Q: A tyrosine sits between a lysine and a phenylalanine on a strand of BgtE-20066, from wheat powdery mildew. What suits a minibinder to the surface around it?

The target is: MKINSHALIVQLLIYAETIYAVRPYLCPNDYTVTPERIEEALKIRWDYFFAQDVIEDGVLYRRFPIKYFANDYGSPRMNIYSVVTDEQRNILRVEYNVRQDFYECKEI

The starting binder is: DYSEEELKEFARNNYGKIEHAQEAIRSSDDSEEKKKEYLRILKRIKEDLKENFGGMPEAQEVYDSIQ

Predicted complex (target, then binder):
Amino acid sequence: MKINSHALIVQLLIYAETIYAVRPYLCPNDYTVTPERIEEALKIRWDYFFAQDVIEDGVLYRRFPIKYFANDYGSPRMNIYSVVTDEQRNILRVEYNVRQDFYECKEI
Amino acid sequence: DYSEEELKEFARNNYGKIEHAQEAIRSSDDSEEKKKEYLRILKRIKEDLKENFGGMPEAQEVYDSIQ
């Protein structure tokens, strides 16, 4: 049997566009980075000032900041959560950093 | 830990990056709906930065200088 009515094909295309939902990430400092925050960071235009080029073994990746926060020790420090992608914005990892020390968050 | 001057410079630089992006977006060819969405996201990131520095007197001058 053939597959489907025109309506079913359109419905499957709509579903295909929605199944790439971003997953949440748990960072080592017990902060959960939500899919909403990740998706918003990825919507910002690449042509600028927010994304950092990250070159690893000659391959270009892009780091988009998600959120700034103070650390848990009560002293003000700049901690940044970021999502790293390839040039097509496929998510490679979510990180947080304290100054120059970067830590990878775990996809849940 | 950051020194007082490092914190001021960081706050200044990050606010500057956000404002440059907001200006670029306002003058871009994007639709008004896209501009509104981008500006909202950038405003939220700016508020995160302000929250992280809002209790530090050395960053307050930077906050006060930004419209």

A: Every structure and outcome here is computed, and none is confirmed by experiment. The starting binder has no reliable pose.

Q: What does the binder mutant Y2->E/E6->L do to complex formation?

A: It is predicted to be disfavoured. There is still no dependable pose to explain why, and the start remains the running best.

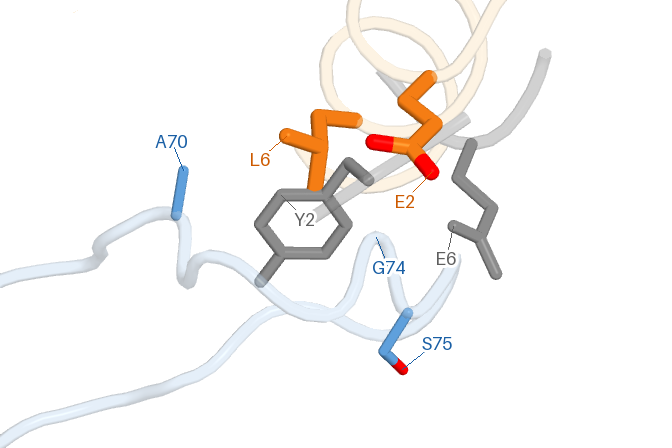
Y2->E/E6->L near target A70, G74 and S75, with the old binder overlaid on the new pose, old side chains gray, new ones orange and target residues blue. These views use one predicted model apiece and draw its polar contacts as dashes; the description keeps to bonds found in a majority of the models.

Q: Is I45->Y/N52->S, in helix 2, a stronger binder?

A: Yes, it is predicted to be stronger and becomes the running best. Y45 packs against target F50, P65 and I66 and hydrogen-bonds to the P65 backbone. S52 bonds to the backbone of target Y68 and A70. Either swap, or both, may anchor the helix along this strand.

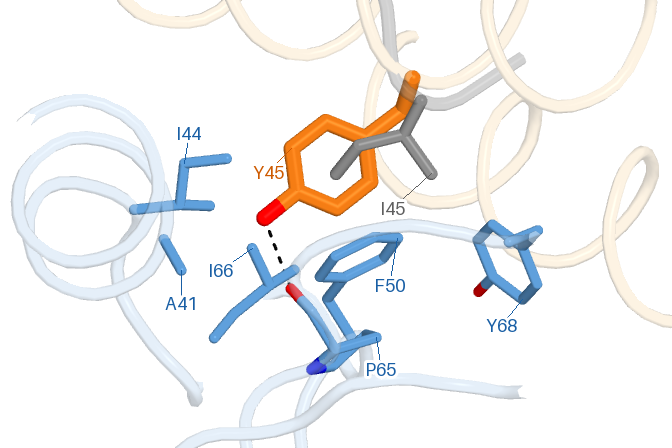
I45->Y among target I44, F50, P65, I66 and Y68.

Q: Would F10->Q/E37->V mature affinity? In helix 1, F10 touches target Y68, M78 and I80; in helix 2, E37 salt-bridges target K43.

A: No, predicted affinity erodes sharply, and the pose becomes uncertain. Losing the aromatic packing, the charge pair or both could be responsible.

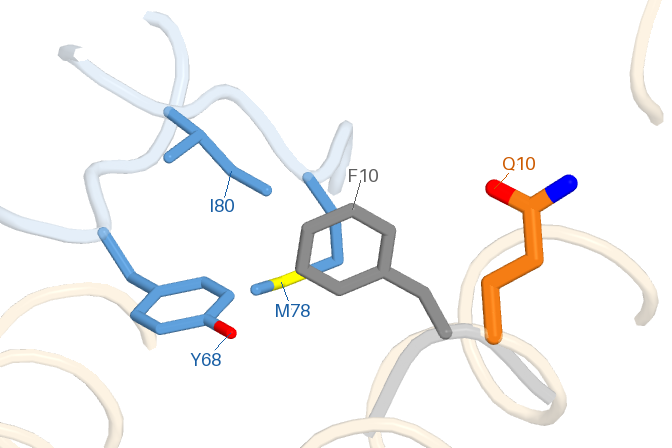
F10->Q beside target Y68, M78 and I80.

Q: How does L42->K/Y45->N affect complex formation? L42 rests on target I44 and F50, near Y45's contacts with the strand.

A: It is predicted to be strongly disfavoured, with no reliable pose. This hydrophobic patch probably accommodates a charge and a short amide poorly.

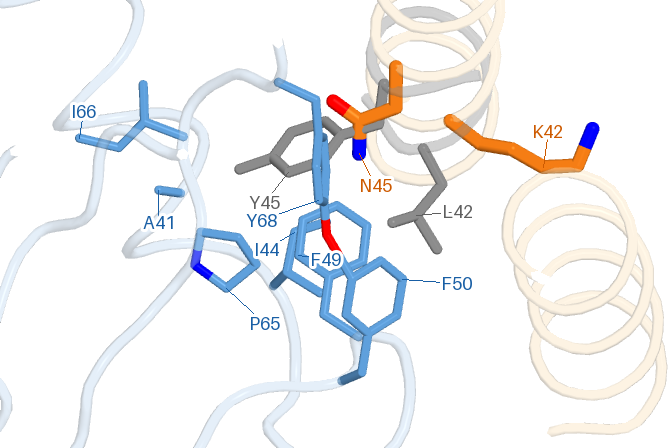
L42->K/Y45->N near target I44, F50, P65 and I66.

Q: Does Y45->I/S52->I bind more strongly? Both old residues hydrogen-bond to the target backbone.

A: No, it is predicted to be far weaker, again without a settled pose. Isoleucine side chains cannot make those bonds, a likely cause.

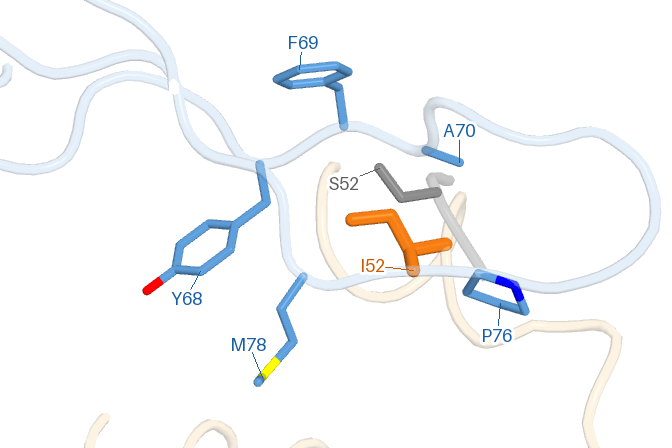
S52->I beside target Y68, F69 and A70.

Q: Is I25->L/I41->S affinity-maturing? I25 touches target Y48, and I41 lies against target E40, K43 and I44.

A: No, modelled affinity erodes. S41 hydrogen-bonds to target E40 but leaves K43, while binder positions 25, 28 and 30 all lose target Y48. The new bond apparently cannot replace what is lost.

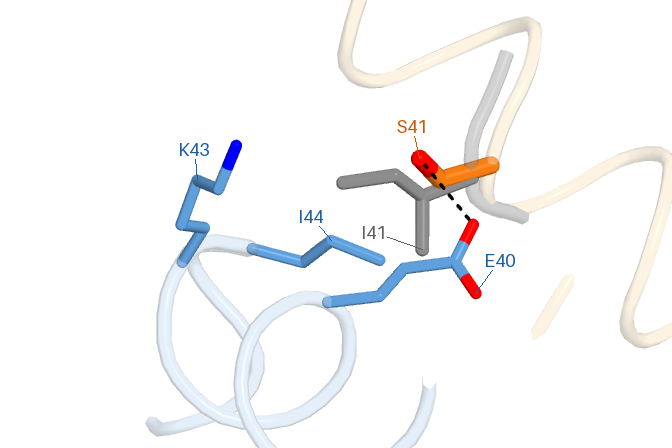
I41->S with target E40, K43 and I44.

Q: What about complex formation with N14->I/Y38->E? N14 hydrogen-bonds to target Y68, and Y38 leans on target I44 and Y48.

A: It is predicted to be favoured, giving a new running best. I14 packs against target Y68, and E38 bonds to the backbone of target R45. A nonpolar partner for the ring or an acceptor for the backbone may outweigh the contacts lost elsewhere.

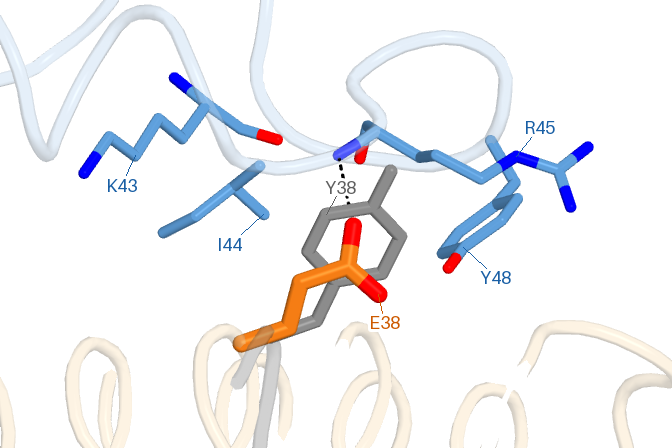
Y38->E near target I44, R45 and Y48.

Q: Is Y2->F/E6->N stronger? Y2 touches target R77, M78 and R99, and E6 salt-bridges that R99.

A: No, it is expected to bind about as well, and the running best stays. F2 retains target R77 and R99, while N6 has no lasting contact, suggesting that the salt bridge matters little.

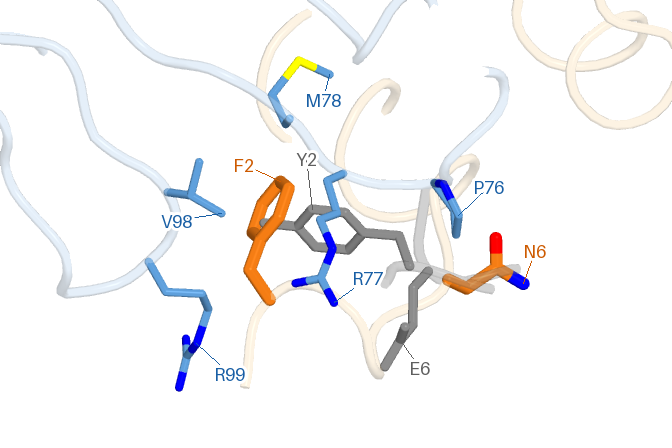
Y2->F/E6->N near target R77, M78 and R99, with the old binder overlaid on the new pose.

Q: Would Y2->N/E4->L mature affinity? Y2 has those same contacts, and E4 has no steady partner.

A: Yes, predicted affinity matures, and both swaps carry forward. N2 lets go of the target, but L4 meets target P76 and binder L7 gains target A70. Helix 1 may seat better through this nonpolar packing.

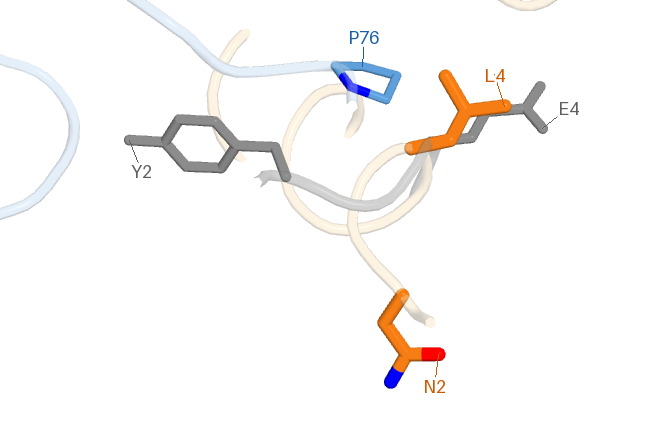
Y2->N/E4->L near target P76, with the old binder overlaid on the new pose.

Q: How does L4->A/E38->L affect complex formation? The old residues engage target P76 and the R45 backbone, respectively.

A: It is predicted to be disfavoured. A4 only grazes target P76, and L38 trades the backbone bond for contact with target Y48. Either loss could explain it.

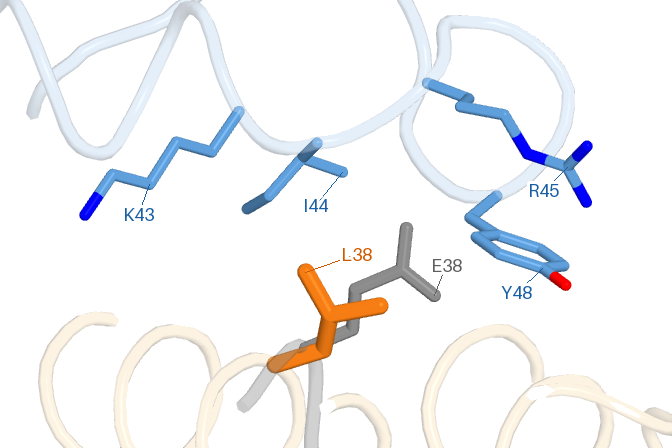
E38->L near target I44, R45 and Y48.

Q: Is K17->W/R44->H a stronger binder? K17 touches target F50, and R44 salt-bridges target E36 and E40, close to the target's positive R37.

A: No, it is modelled as weaker. W17 finds no stable contact, and H44 hydrogen-bonds to target R37 and E40. A mostly neutral histidine probably suits the acidic pair less well, though lost packing on target F50 may also count.

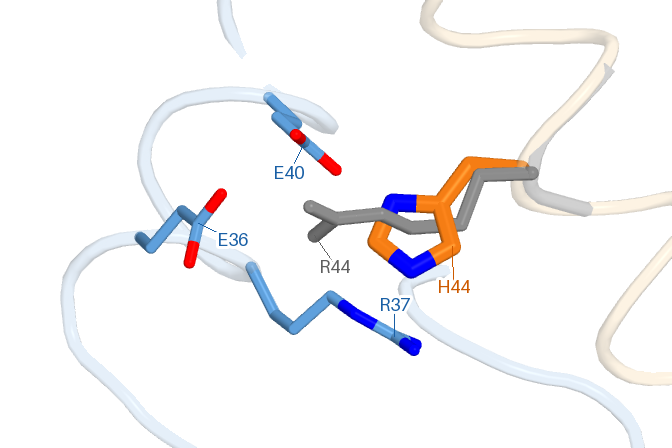
R44->H facing target E36, R37 and E40.

Q: Does E37->D/S52->E mature affinity? E37 pairs with target K43, and S52 sits against target F69 and A70.

A: No, computed affinity falls. D37 keeps its salt bridge and E52 adds one to target K67, but binder Y45 loses a bond to the target's I66 backbone, and binder M56 loses target N71. The longer glutamate may disturb the fit along the strand.

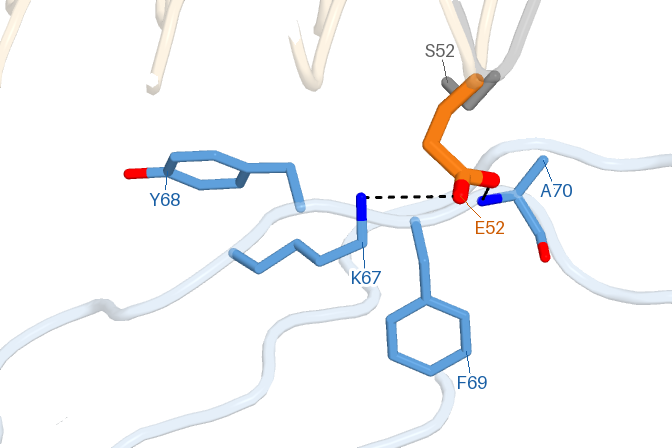
S52->E beside target K67, Y68, F69 and A70.

Q: What does A24->I/L49->A do to complex formation? A24 touches target Y48, and L49 touches target M78.

A: It is predicted to be heavily disfavoured. Neither new residue holds a contact, and binder L7, I14 and L42 each lose some packing. A cavity at 49 or crowding at 24 might shift the helices.

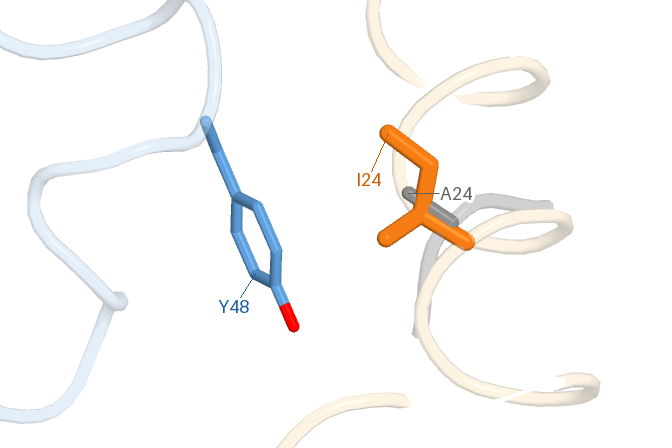
A24->I near target Y48.

Q: Is A21->V stronger? A21, in helix 1, touches target Y48.

A: Yes, it is predicted to be stronger and becomes the running best. V21 packs against target F50, as binder L42 now does, although binder I14 leaves that ring and contacts with target F49 are lost. This swap stands alone, and its modest nonpolar bulk plausibly improves the fit around target F50.

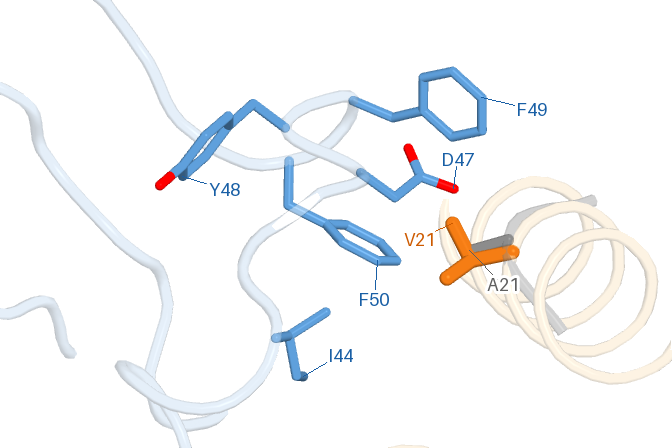
A21->V near target Y48, F49 and F50.

Q: Would V21->N/F53->Y mature affinity? V21 lies on target F50, and F53 on target A70.

A: No, predicted affinity drops steeply. N21 only brushes target R45, W46 and F50. Y53 keeps target A70, but binder L4 and L7 lose packing. A polar amide beside target F50 is a likely cause, though the added hydroxyl at 53 could contribute.

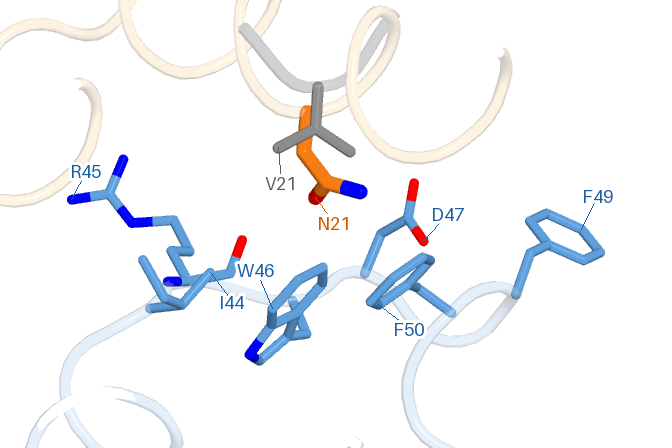
V21->N near target R45, W46 and F50.

Q: How does R40->N/R44->Y affect complex formation? Both arginines salt-bridge target E40, and R44 also reaches target E36.

A: It is predicted to be disfavoured. Neither replacement keeps a steady contact, which suggests that this acidic face needs long, positive side chains.

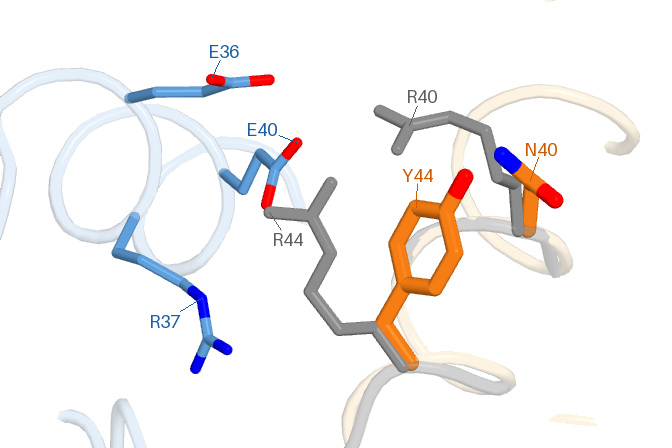
R40->N/R44->Y opposite target E36, R37 and E40.

Q: Is D48->H/S52->N a stronger binder? D48 salt-bridges target R37 and K67, and S52 bonds to the backbone of target A70.

A: No, it is predicted to be much weaker, with no trustworthy pose. Removing the acid between two positive residues may be costly, as may enlarging the serine.

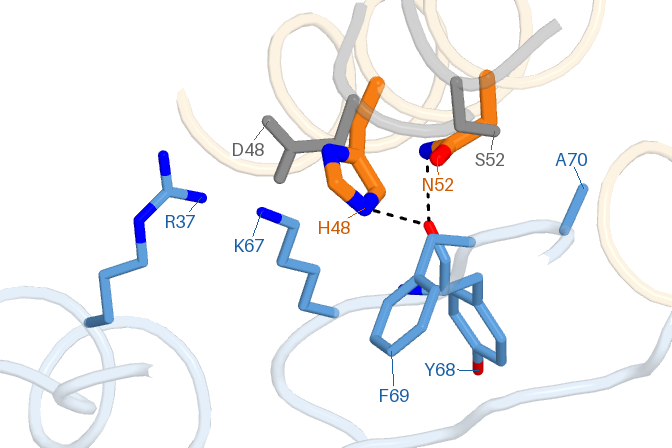
D48->H/S52->N near target R37, K67, F69 and A70.

Q: Which design is best overall?

A: The one carrying Y2->N/E4->L/N14->I/A21->V/Y38->E/I45->Y/N52->S. Its interface is confidently modelled and predicted to be far better than that of the start.

Its sequence is: DNSLEELKEFARNIYGKIEHVQEAIRSSDDSEEKKKEELRILKRYKEDLKESFGGMPEAQEVYDSIQ

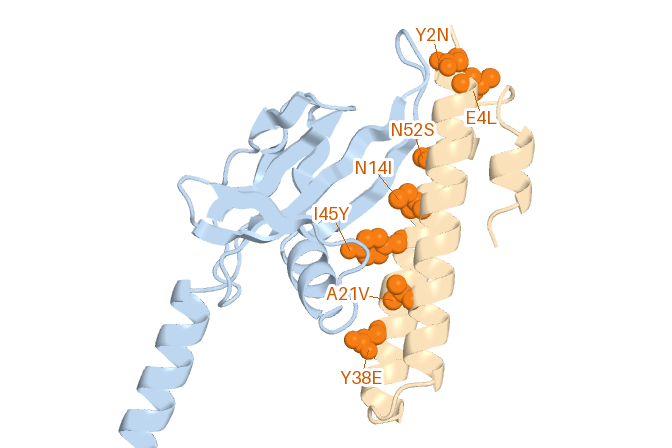
The final complex, with the target pale blue, the binder pale orange and side chains that differ from the start as orange spheres.

Q: So what does this target want from a binder?

A: The predictions favour a nonpolar centre with hydrogen bonds to the target's backbone. On binder helix 2, that means a tyrosine at 45 against target P65 and I66, and a small serine at 52 beside target A70. Binder I41 and L42 cover target I44, and binder L49 meets target M78.

On helix 1, they favour hydrophobic side chains: L4 on target P76, F10 on target M78 and I80, I14 on target Y68, and V21 on target F50. Complementary charges line the edge, with binder R40 and R44 facing the target's E36 and E40 patch, D48 between target R37 and K67, and E37 at target K43.

They disfavour polar or shortened side chains at the packing positions, larger residues at 52, and loss of the charges at 40, 44 and 48. Only A21->V is seen in isolation, so the other preferences are inferences from paired swaps and modelled contacts.